Side-chain swaps in a nanobody against a Burkholderia phage minor head protein

Target, the phage minor head protein from Burkholderia: MKKPTQRQLDSQMRAYMKHRFEAYMEGVERWPYWQWICIDDGRSCELCRKRSGKVFHYSDSIWQRLPPIHSGCRCRFRQRREKDLVELGLTVSSGADFMNEDGAPR

Starting nanobody, numbered sequentially along the chain: QVQLVESGGGLVQAGGSLRLSCAASGSISSDNLMGWYRQAPGKQRELVAAITSSGKIVYADSVKGRFTLSRDNAKNTVYLQMNSLKPEDTAVYYCNVLYFESYWGQGTQVTVSS

This is the structural model for those sequences.
């Protein structure tokens, strides 16, 4: 049995994240905040590292480009409630700080 | 590469209506999410409405009850019906395919006067 290629792994991750996005959109009244989470295993790029731990409102345009934002990206996102933000000391970030005007990650 | 063309913007008085259209050329399957974002001057771009792959429609809280998203898969087009328009709806409206490599086009201007 062959190990999957990086292209195959990226494709599987894209499908998984699309499914997660769809499920989370159905729950935004209860969980309106989503937190970007990356695995820091020495392979994360600076684009991913900048975003890791950041919380964005579900309507933020950062979500038009889901993880993976590049080949081999090991990021995901999770739901948070407003009270979770207070309890964990998290603040809401703006996706505009992480994208160019044309929508490309920066 | 998918090309998206937004249309239907214009100037309208508060309380009025507009219908935006987004026609896609190229390969968009029914599995892709299509939706609308908007950006007012000096504000960040925000989601307005999207249709999920299951056919469910989500709206931002600020537009619920006033805006209606619909999709014509045969024409590869989504429509945003905007009723009871308010000055705070003034923005450039962008159609986008919500997946991994989308980029913003020029959008269509909606201006709502008081």
């Amino acid at each position: 049995m062959k190990k999957p290629t990086q292209r195959q792994l990226d494709s599987q991750m894209r499908a998984y994240m699309k499914h997660r996005f769809e499920a989370y959109m159905e729950g935004v009244e209860r969980w309106p905040y989503w937190q970007w989470i990356c695995i820091d295993d020495g392979r994360s790029c600076e684009l991913c590292r900048k975003r890791s731990g950041k919380v964005f409102h579900y309507s933020d345009s950062i979500w038009q480009r889901l993880p993976p934002i590049h080949s081999g990206c090991r990021c995901r996102f999770r739901q948070r409630r407003e009270k979770d933000l207070v309890e964990l000391g998290l603040t809401v970030s703006s996706g505009a700080d992480f994208m160019n005007e044309d929508g490309a990650p920066r | 590469q998918v090309q998206l063309v937004e249309s239907g913007g214009g100037l309208v008085q508060a309380g009025g209506s507009l219908r935006l259209s987004c026609a896609a050329s190229g390969s968009i399957s029914s599995d892709n999410l299509m939706g609308w974002y908007r950006q007012a001057p000096g504000k960040q771009r925000e989601l307005v409405a999207a249709i999920t792959s299951s056919g469910k429609i989500v709206y931002a809280d600020s537009v619920k009850g006033r805006f209606t998203l619909s999709r014509d898969n045969a024409k590869n087009t989504v429509y945003l019906q905007m009723n009871s328009l308010k000055p705070e709806d003034t923005a450039v409206y962008y159609c986008n395919v919500l997946y991994f490599e989308s980029y913003w086009g020029q959008g269509t201007q909606v201006t709502v006067s008081s």

All structures here are computed, and the effect of each swap is inferred from a predicted interface rather than measured.

1. The first design is S54L+K56G+S102D. In the starting nanobody, our initial baseline, CDR2's K56 rests against target E26 and S54 grazes it, while CDR3's S102 brushes target Q64 and R65. This variant is predicted to be a much weaker binder. It finds no reliable placement on the target, so there are no new contacts to read. Removing the side chain that covers E26 is a plausible cost, though any of the swaps could be responsible.

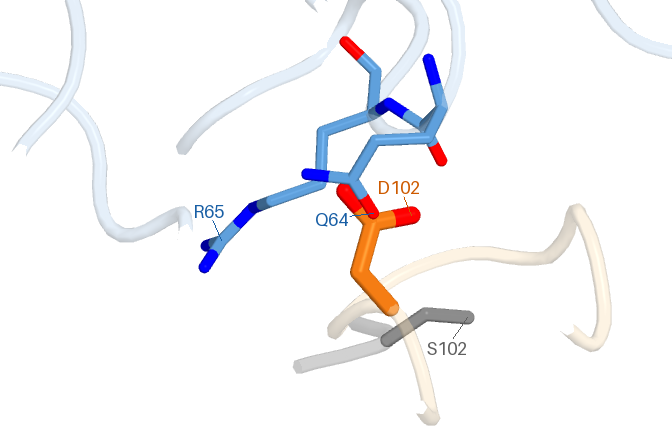
S102D laid onto the earlier design's pose beside target Q64 and R65, with the old side chain gray, the new one orange and target residues blue. The close-ups each come from a single predicted structure, whose polar contacts are dashed; the text goes by what most predictions agree on, which may be fewer bonds.

2. Next comes L33K+S54G. L33, in CDR1, lies against F21 and E22 on a target helix, and S54 sits at the edge of target E26. Relative to the baseline, the pair makes a far poorer binder in the prediction. Again the model cannot settle on a complex. Lysine might seem a good partner for E22, but I suspect its charge is unwelcome beside the ring of F21.

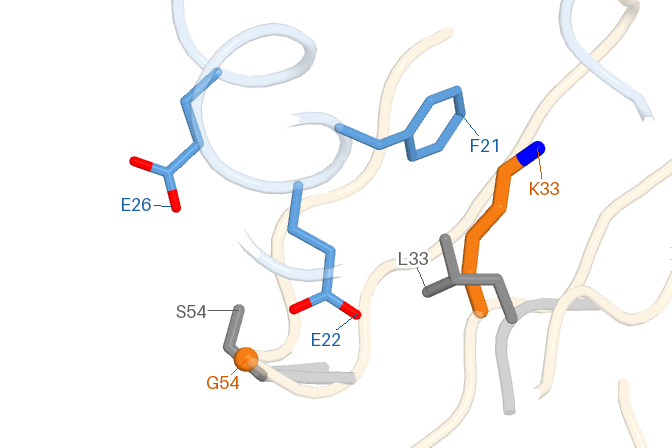
L33K and S54G, with target F21, E22 and E26.

3. L33F+K56E+F100Y touches every CDR, replacing the leucine on target F21 and E22, the lysine on target E26, and the phenylalanine on target R14 and L66. The predicted call is much better, and this becomes the baseline. F33 keeps the leucine's partners and reaches target M25 too. E56 still lies on E26 despite the like charge, and Y100 only skims target R14 and K18. Elsewhere, binder T52 meets E26, L98 meets K18, and S102 hydrogen-bonds to target Q64. A ring spanning the greasy F21 and M25 is an attractive explanation, but it is not tested alone.

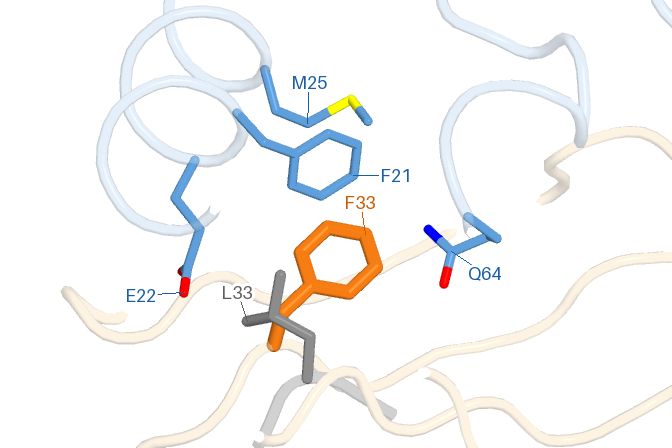
L33F, with target F21, E22, M25 and Q64.

4. In F33W+E56K+L98G, the outgoing F33 covers target F21, E22 and M25, E56 contacts target E26, and CDR3's L98 leans on target K18 and F21. Modeling suggests that the binder loses a great deal of affinity. W33 retains F21 and M25 and extends to target Q64, and K56 stays on E26, but G98 merely brushes Q64. Losing the leucine probably leaves part of F21 uncovered, and restoring a positive charge beside E26 does not rescue the design.

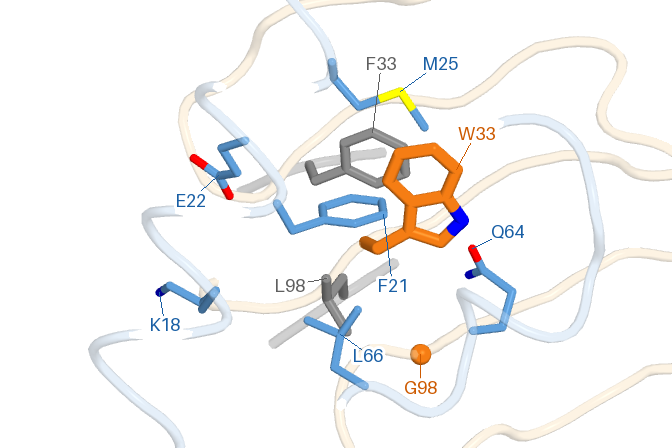
F33W and L98G, with target K18, F21, E22, M25, Q64 and L66.

5. F33Y+E56Y puts tyrosine in place of both the phenylalanine over target F21, E22 and M25 and the glutamate against target E26. The result is predicted to be a stronger binder, and it takes over as the baseline, carrying Y100 along. Y33 sits on F21 and M25, and Y56 on E26. Binder V58 picks up target Y58, binder N96 closes against target Q64, and S102 moves its hydrogen bond to that glutamine's backbone. Y56 may help by replacing a like charge with a broad, neutral face, although the two tyrosines' contributions cannot be separated.

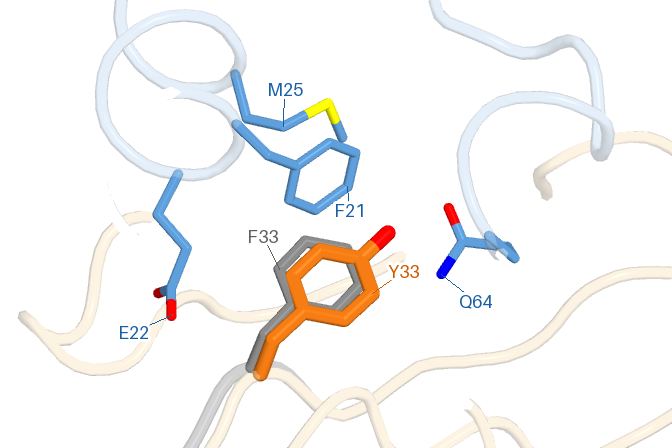
F33Y, with target F21, E22, M25 and Q64.

6. Now take S53K+V58A+S102T. In CDR2, S53 hydrogen-bonds to target E22 through both side chain and backbone, and V58 nestles against target M25 and Y58. S102 holds the backbone of target Q64. Together the swaps make a poorer binder in the model. K53 keeps only the backbone bond, A58 just reaches target M25 and V28, and T102 bonds to target K18 instead. Y33 also lets go of M25, so thinner hydrophobic packing may be part of the cost.

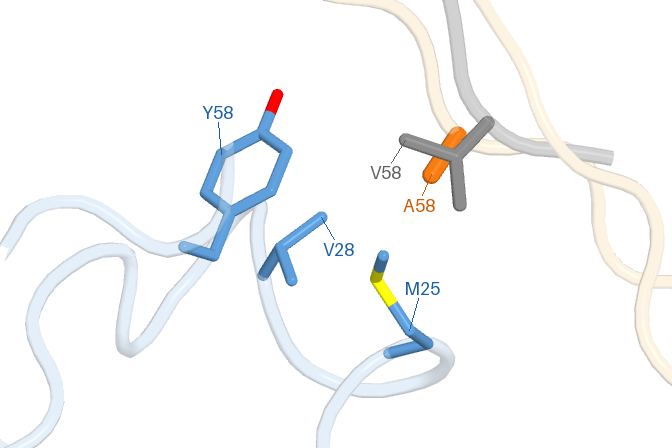
V58A, with target M25, V28 and Y58.

7. Y56I+Y100F replaces the tyrosine on target E26 and the CDR3 tyrosine that grazes target R14. The computed call is worse. I56 still contacts E26, and F100 settles extensively among target R14, M17, K18, L66, P67 and P68, with a backbone bond to R65. However, Y33 leaves target M25, T52 loses its bond to E26, and L98 leaves K18. The new CDR3 packing apparently does not pay for what is given up along the helix.

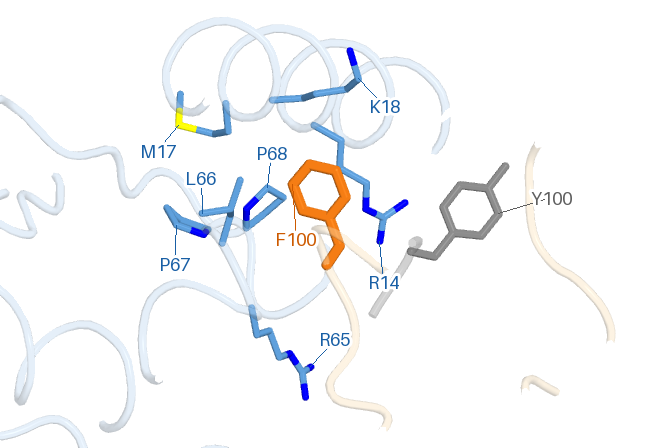
Y100F, with the old binder laid onto the new pose, among target R14, M17, K18, R65, L66, P67 and P68.

8. With N32D+Y56M, the residues replaced are a CDR1 asparagine in light contact with target K18 and the tyrosine on target E26. The modeling indicates a loss of affinity. D32 makes a salt bridge to K18 but also sits close to target E22, so repulsion may offset the attraction. M56 stays on E26, while Y33 loses target M25 and S102 loses target Q64. As with isoleucine, a nonaromatic residue at 56 may support the arrangement less well.

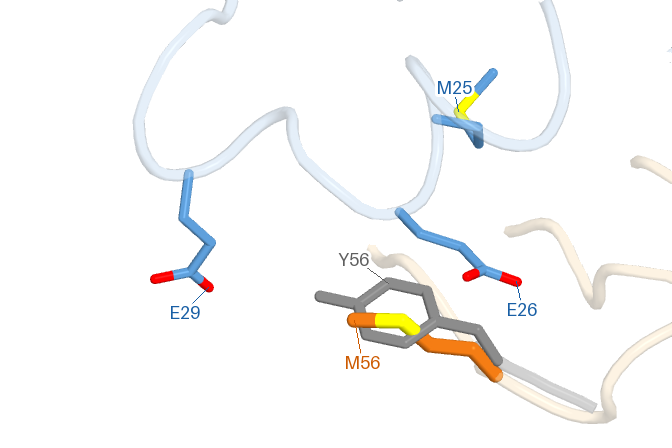
Y56M, with target M25, E26 and E29.

9. Y33W+L98G alters the two side chains that share target F21, with Y33 also touching M25 and L98 also touching K18. This variant is expected to bind far more weakly than the baseline. W33 keeps F21 and M25 and adds a hydrogen bond to target Q64, but G98 makes no lasting contact. Binder Y99 moves onto K18 and F21, seemingly a poor substitute. The result echoes design 4, and still cannot distinguish excess bulk at 33 from the missing leucine.

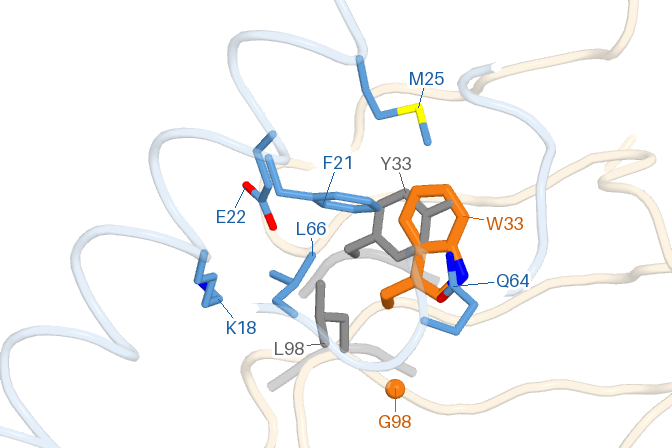
Y33W and L98G, with target K18, F21, E22, M25, Q64 and L66.

10. N32S+S54L changes the asparagine that brushes target K18 and a serine that, in this baseline, hydrogen-bonds to target E26. The pair makes a much poorer binder by prediction. S32 falls out of contact, L54 only skirts target E22 and E26, and neighboring T52 loses its own bond to E26. Leucine has no hydroxyl to offer a carboxylate, so disruption of these CDR2 bonds is the likelier cause.

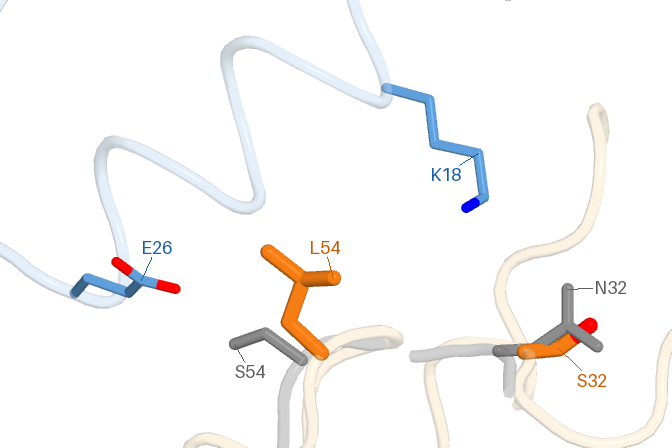
S54L and N32S, with target K18 and E26.

11. In T52S+N96D+Y100F, the original T52 bonds to target E26, N96 bonds to and rests on target Q64, and Y100 skims target R14. The model's call is worse. The nanobody reseats itself, with S52 out of contact and D96 still bonded to Q64. F100 lies on target R14, K18 and L66, while L98 leaves K18 and framework Y37 loses its bond to Q64. As in design 7, a better-buried F100 may come at the expense of contacts elsewhere.

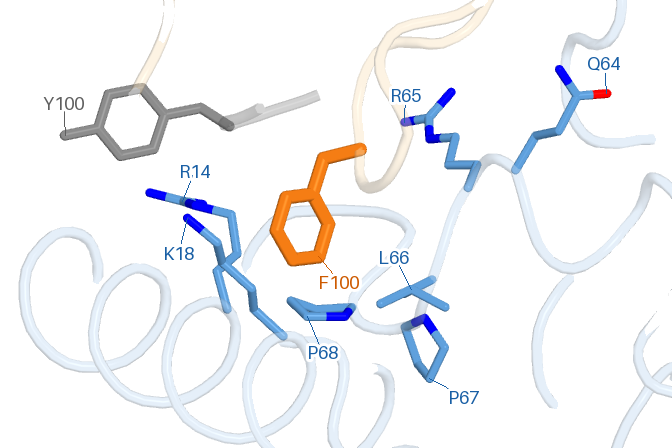
Y100F, with the old binder laid onto the new pose, among target R14, K18, Q64, R65, L66, P67 and P68.

12. Y33I+N96M replaces the ring over target F21 and M25 and the amide bonded to target Q64. Modeled affinity falls sharply. I33 contacts target K18, F21 and E22 but not M25, and M96 finds no stable partner. Binder Y37 also comes away from target S61 and Q64. The branched side chain seems too short to stand in for the ring, and methionine cannot replace asparagine's hydrogen bonding.

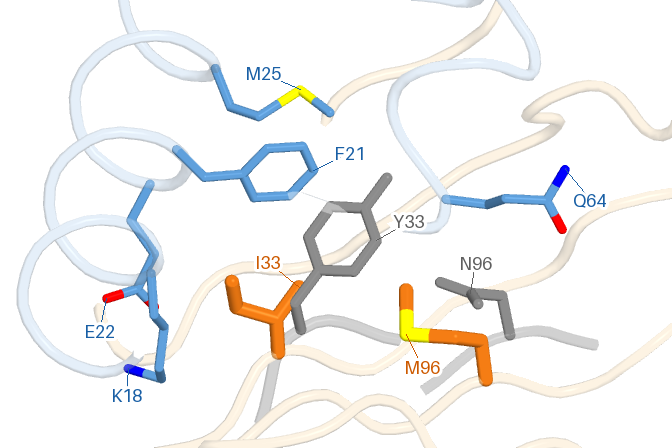
Y33I and N96M, with target K18, F21, E22, M25 and Q64.

13. T52K+S53R+S54H rewrites the CDR2 run of hydroxyls, in which T52 and S54 bond to target E26 and S53 to target E22. The variant is predicted to be a far weaker binder. It docks differently, and although K52 forms a salt bridge with E22, neither R53 nor H54 stays engaged. Basic residues look sensible opposite glutamates, but these are probably too large for a loop that approaches the helix so closely.

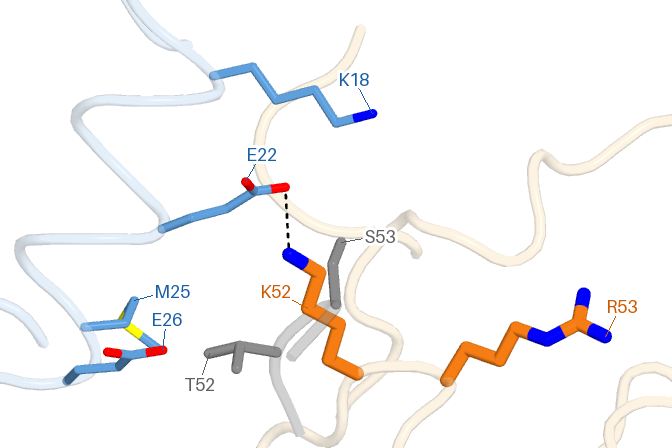
T52K and S53R, with target K18, E22, M25 and E26.

14. Y33L+S102Y returns the starting leucine to the position over target F21 and M25, and enlarges the serine bonded to the backbone of target Q64. Against the baseline, this makes a much poorer predicted binder. L33 goes back to target F21 and E22, without M25, and Y102 lies on target R65 and A104 instead of Q64. Framework Y37 loses its bond to Q64, and framework R45 releases target S61. Both the hydrophobic patch and the polar network appear to suffer.

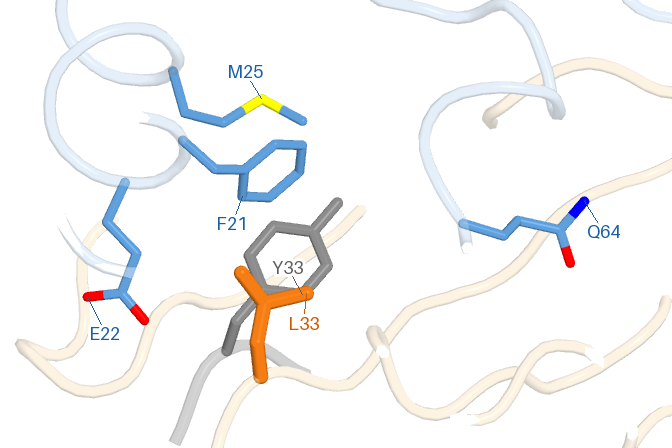
Y33L, with target F21, E22, M25 and Q64.

15. T52K+S102Q lengthens two small hydrogen-bonding residues, one facing target E26 and the other the backbone of target Q64. The predicted call is far worse. K52 again pairs with target E22 in a displaced complex, and binder S53 loses its backbone bond to that glutamate. Q102 only grazes target Q64 and D102. With design 13, this suggests that the lysine reaches its salt bridge at the cost of the original fit.

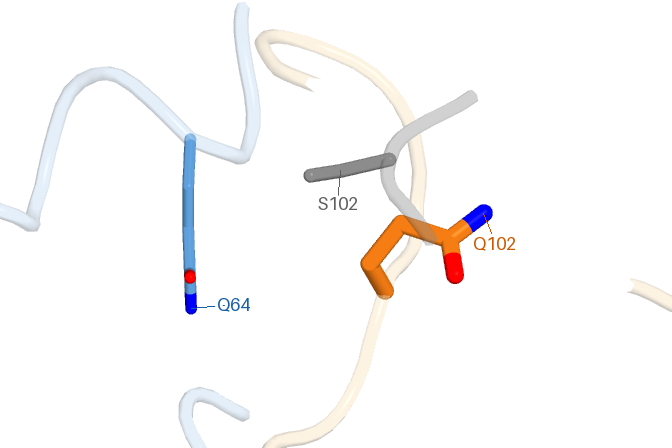
S102Q, with target Q64.

16. Y33W+Y56E+L98M exchanges the tyrosine on target F21 and M25, the tyrosine on target E26, and the leucine on target K18 and F21. The modeling points to a large loss of affinity. Yet W33 covers F21, E22 and M25, E56 stays on E26, and M98 keeps the leucine's partners while adding target Q64 and L66. T52's bond to E26 and binder V58's contact with target Y58 disappear, but the contacts do not really explain so large a drop.

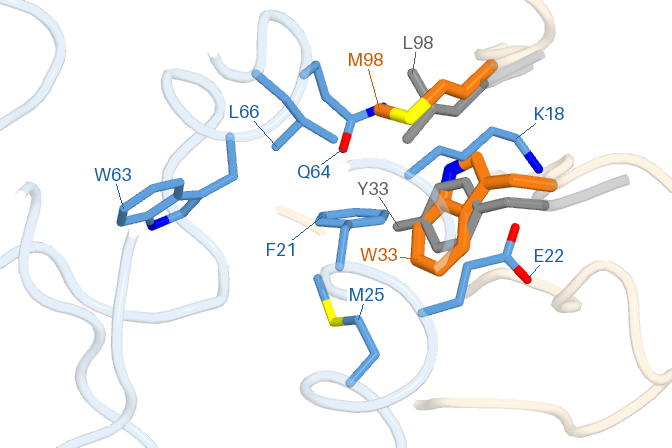
Y33W and L98M, with target K18, F21, E22, M25, W63, Q64 and L66.

17. In S53P+Y99W+Y100H, the outgoing serine bonds to target E22, while CDR3's Y99 and Y100 lightly touch target K18 and R14, respectively. This is a much weaker binder according to the model. The nanobody changes position, with W99 against target K18, F21 and L66 and bonded backbone to backbone with Q64. P53 and H100 are disengaged. Proline has neither a backbone NH nor a hydroxyl to offer E22, which likely contributes.

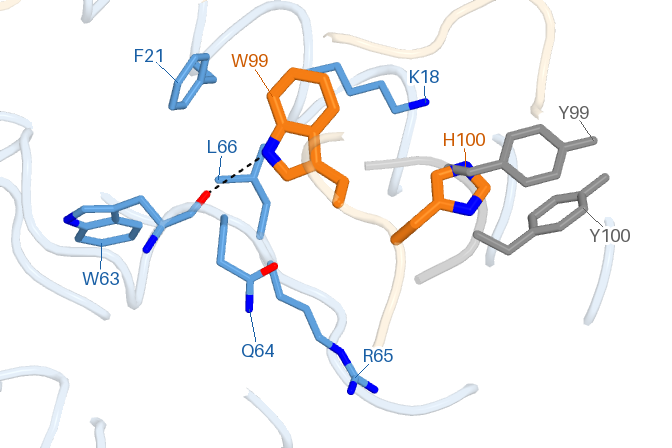
Y99W and Y100H, with the old binder laid onto the new pose, near target K18, F21, W63, Q64, R65 and L66.

18. Y56L+Y59G+L98P changes the tyrosine on target E26, a CDR2 tyrosine that grazes target Y58, and the leucine on target K18 and F21. These swaps make a far poorer binder in the prediction. L56 and G59 keep the same partners, but P98 lies on target F21, Q64 and L66 as the complex rearranges. Binder N96 loses its bond to Q64, and framework Q44 its bond to target D60. Proline may reshape CDR3, and glycine may loosen the end of CDR2.

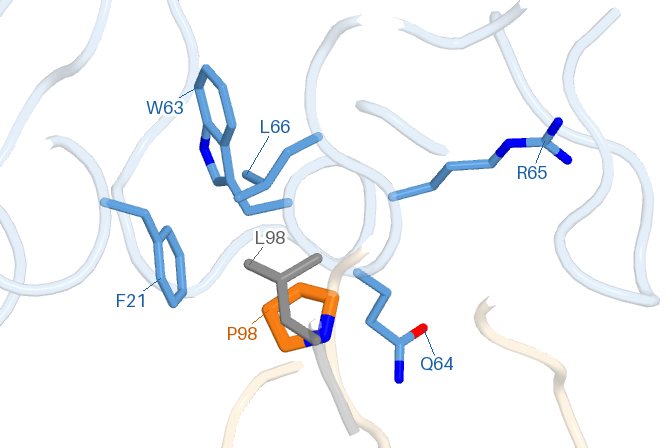
L98P, with the old binder laid onto the new pose, near target F21, W63, Q64, R65 and L66.

The best design overall is design 5, which differs from the start by L33Y+K56Y+F100Y. It has a confidently modeled interface and is predicted to bind far better than the starting nanobody.

Its sequence: QVQLVESGGGLVQAGGSLRLSCAASGSISSDNYMGWYRQAPGKQRELVAAITSSGYIVYADSVKGRFTLSRDNAKNTVYLQMNSLKPEDTAVYYCNVLYYESYWGQGTQVTVSS

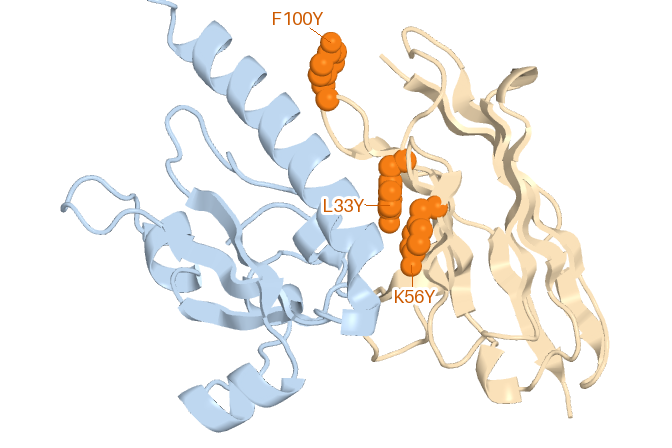
The whole final complex, with the target pale blue, the binder pale orange, and side chains that differ from the start as orange spheres.

The predictions favor hydrophobic cover for the target's F21 and M25: tyrosine or phenylalanine at binder 33, flanked by leucine at 98 and valine at 58. For the target's E22 and E26, they favor small hydroxyl residues at binder 52 to 54 and a tyrosine at 56. Target Q64 is best served by the compact polar N96 and S102, together with framework Y37 and W104. The binder's framework deserves preserving too, since Q44, R45 and L47 hold the target's 58 to 61 stretch and K64 forms a salt bridge with target E29.

The predictions disfavor long basic residues at binder 52 and 53, tryptophan or nonaromatic residues at 33, glycine or proline at 98, and larger residues at 102. Because every design combines swaps, these are trends rather than isolated effects. They also caution against chasing extra contacts: the lightly engaged Y100 belongs to the best design, while new salt bridges and deeper CDR3 packing repeatedly come with displaced existing contacts and weaker predicted binding.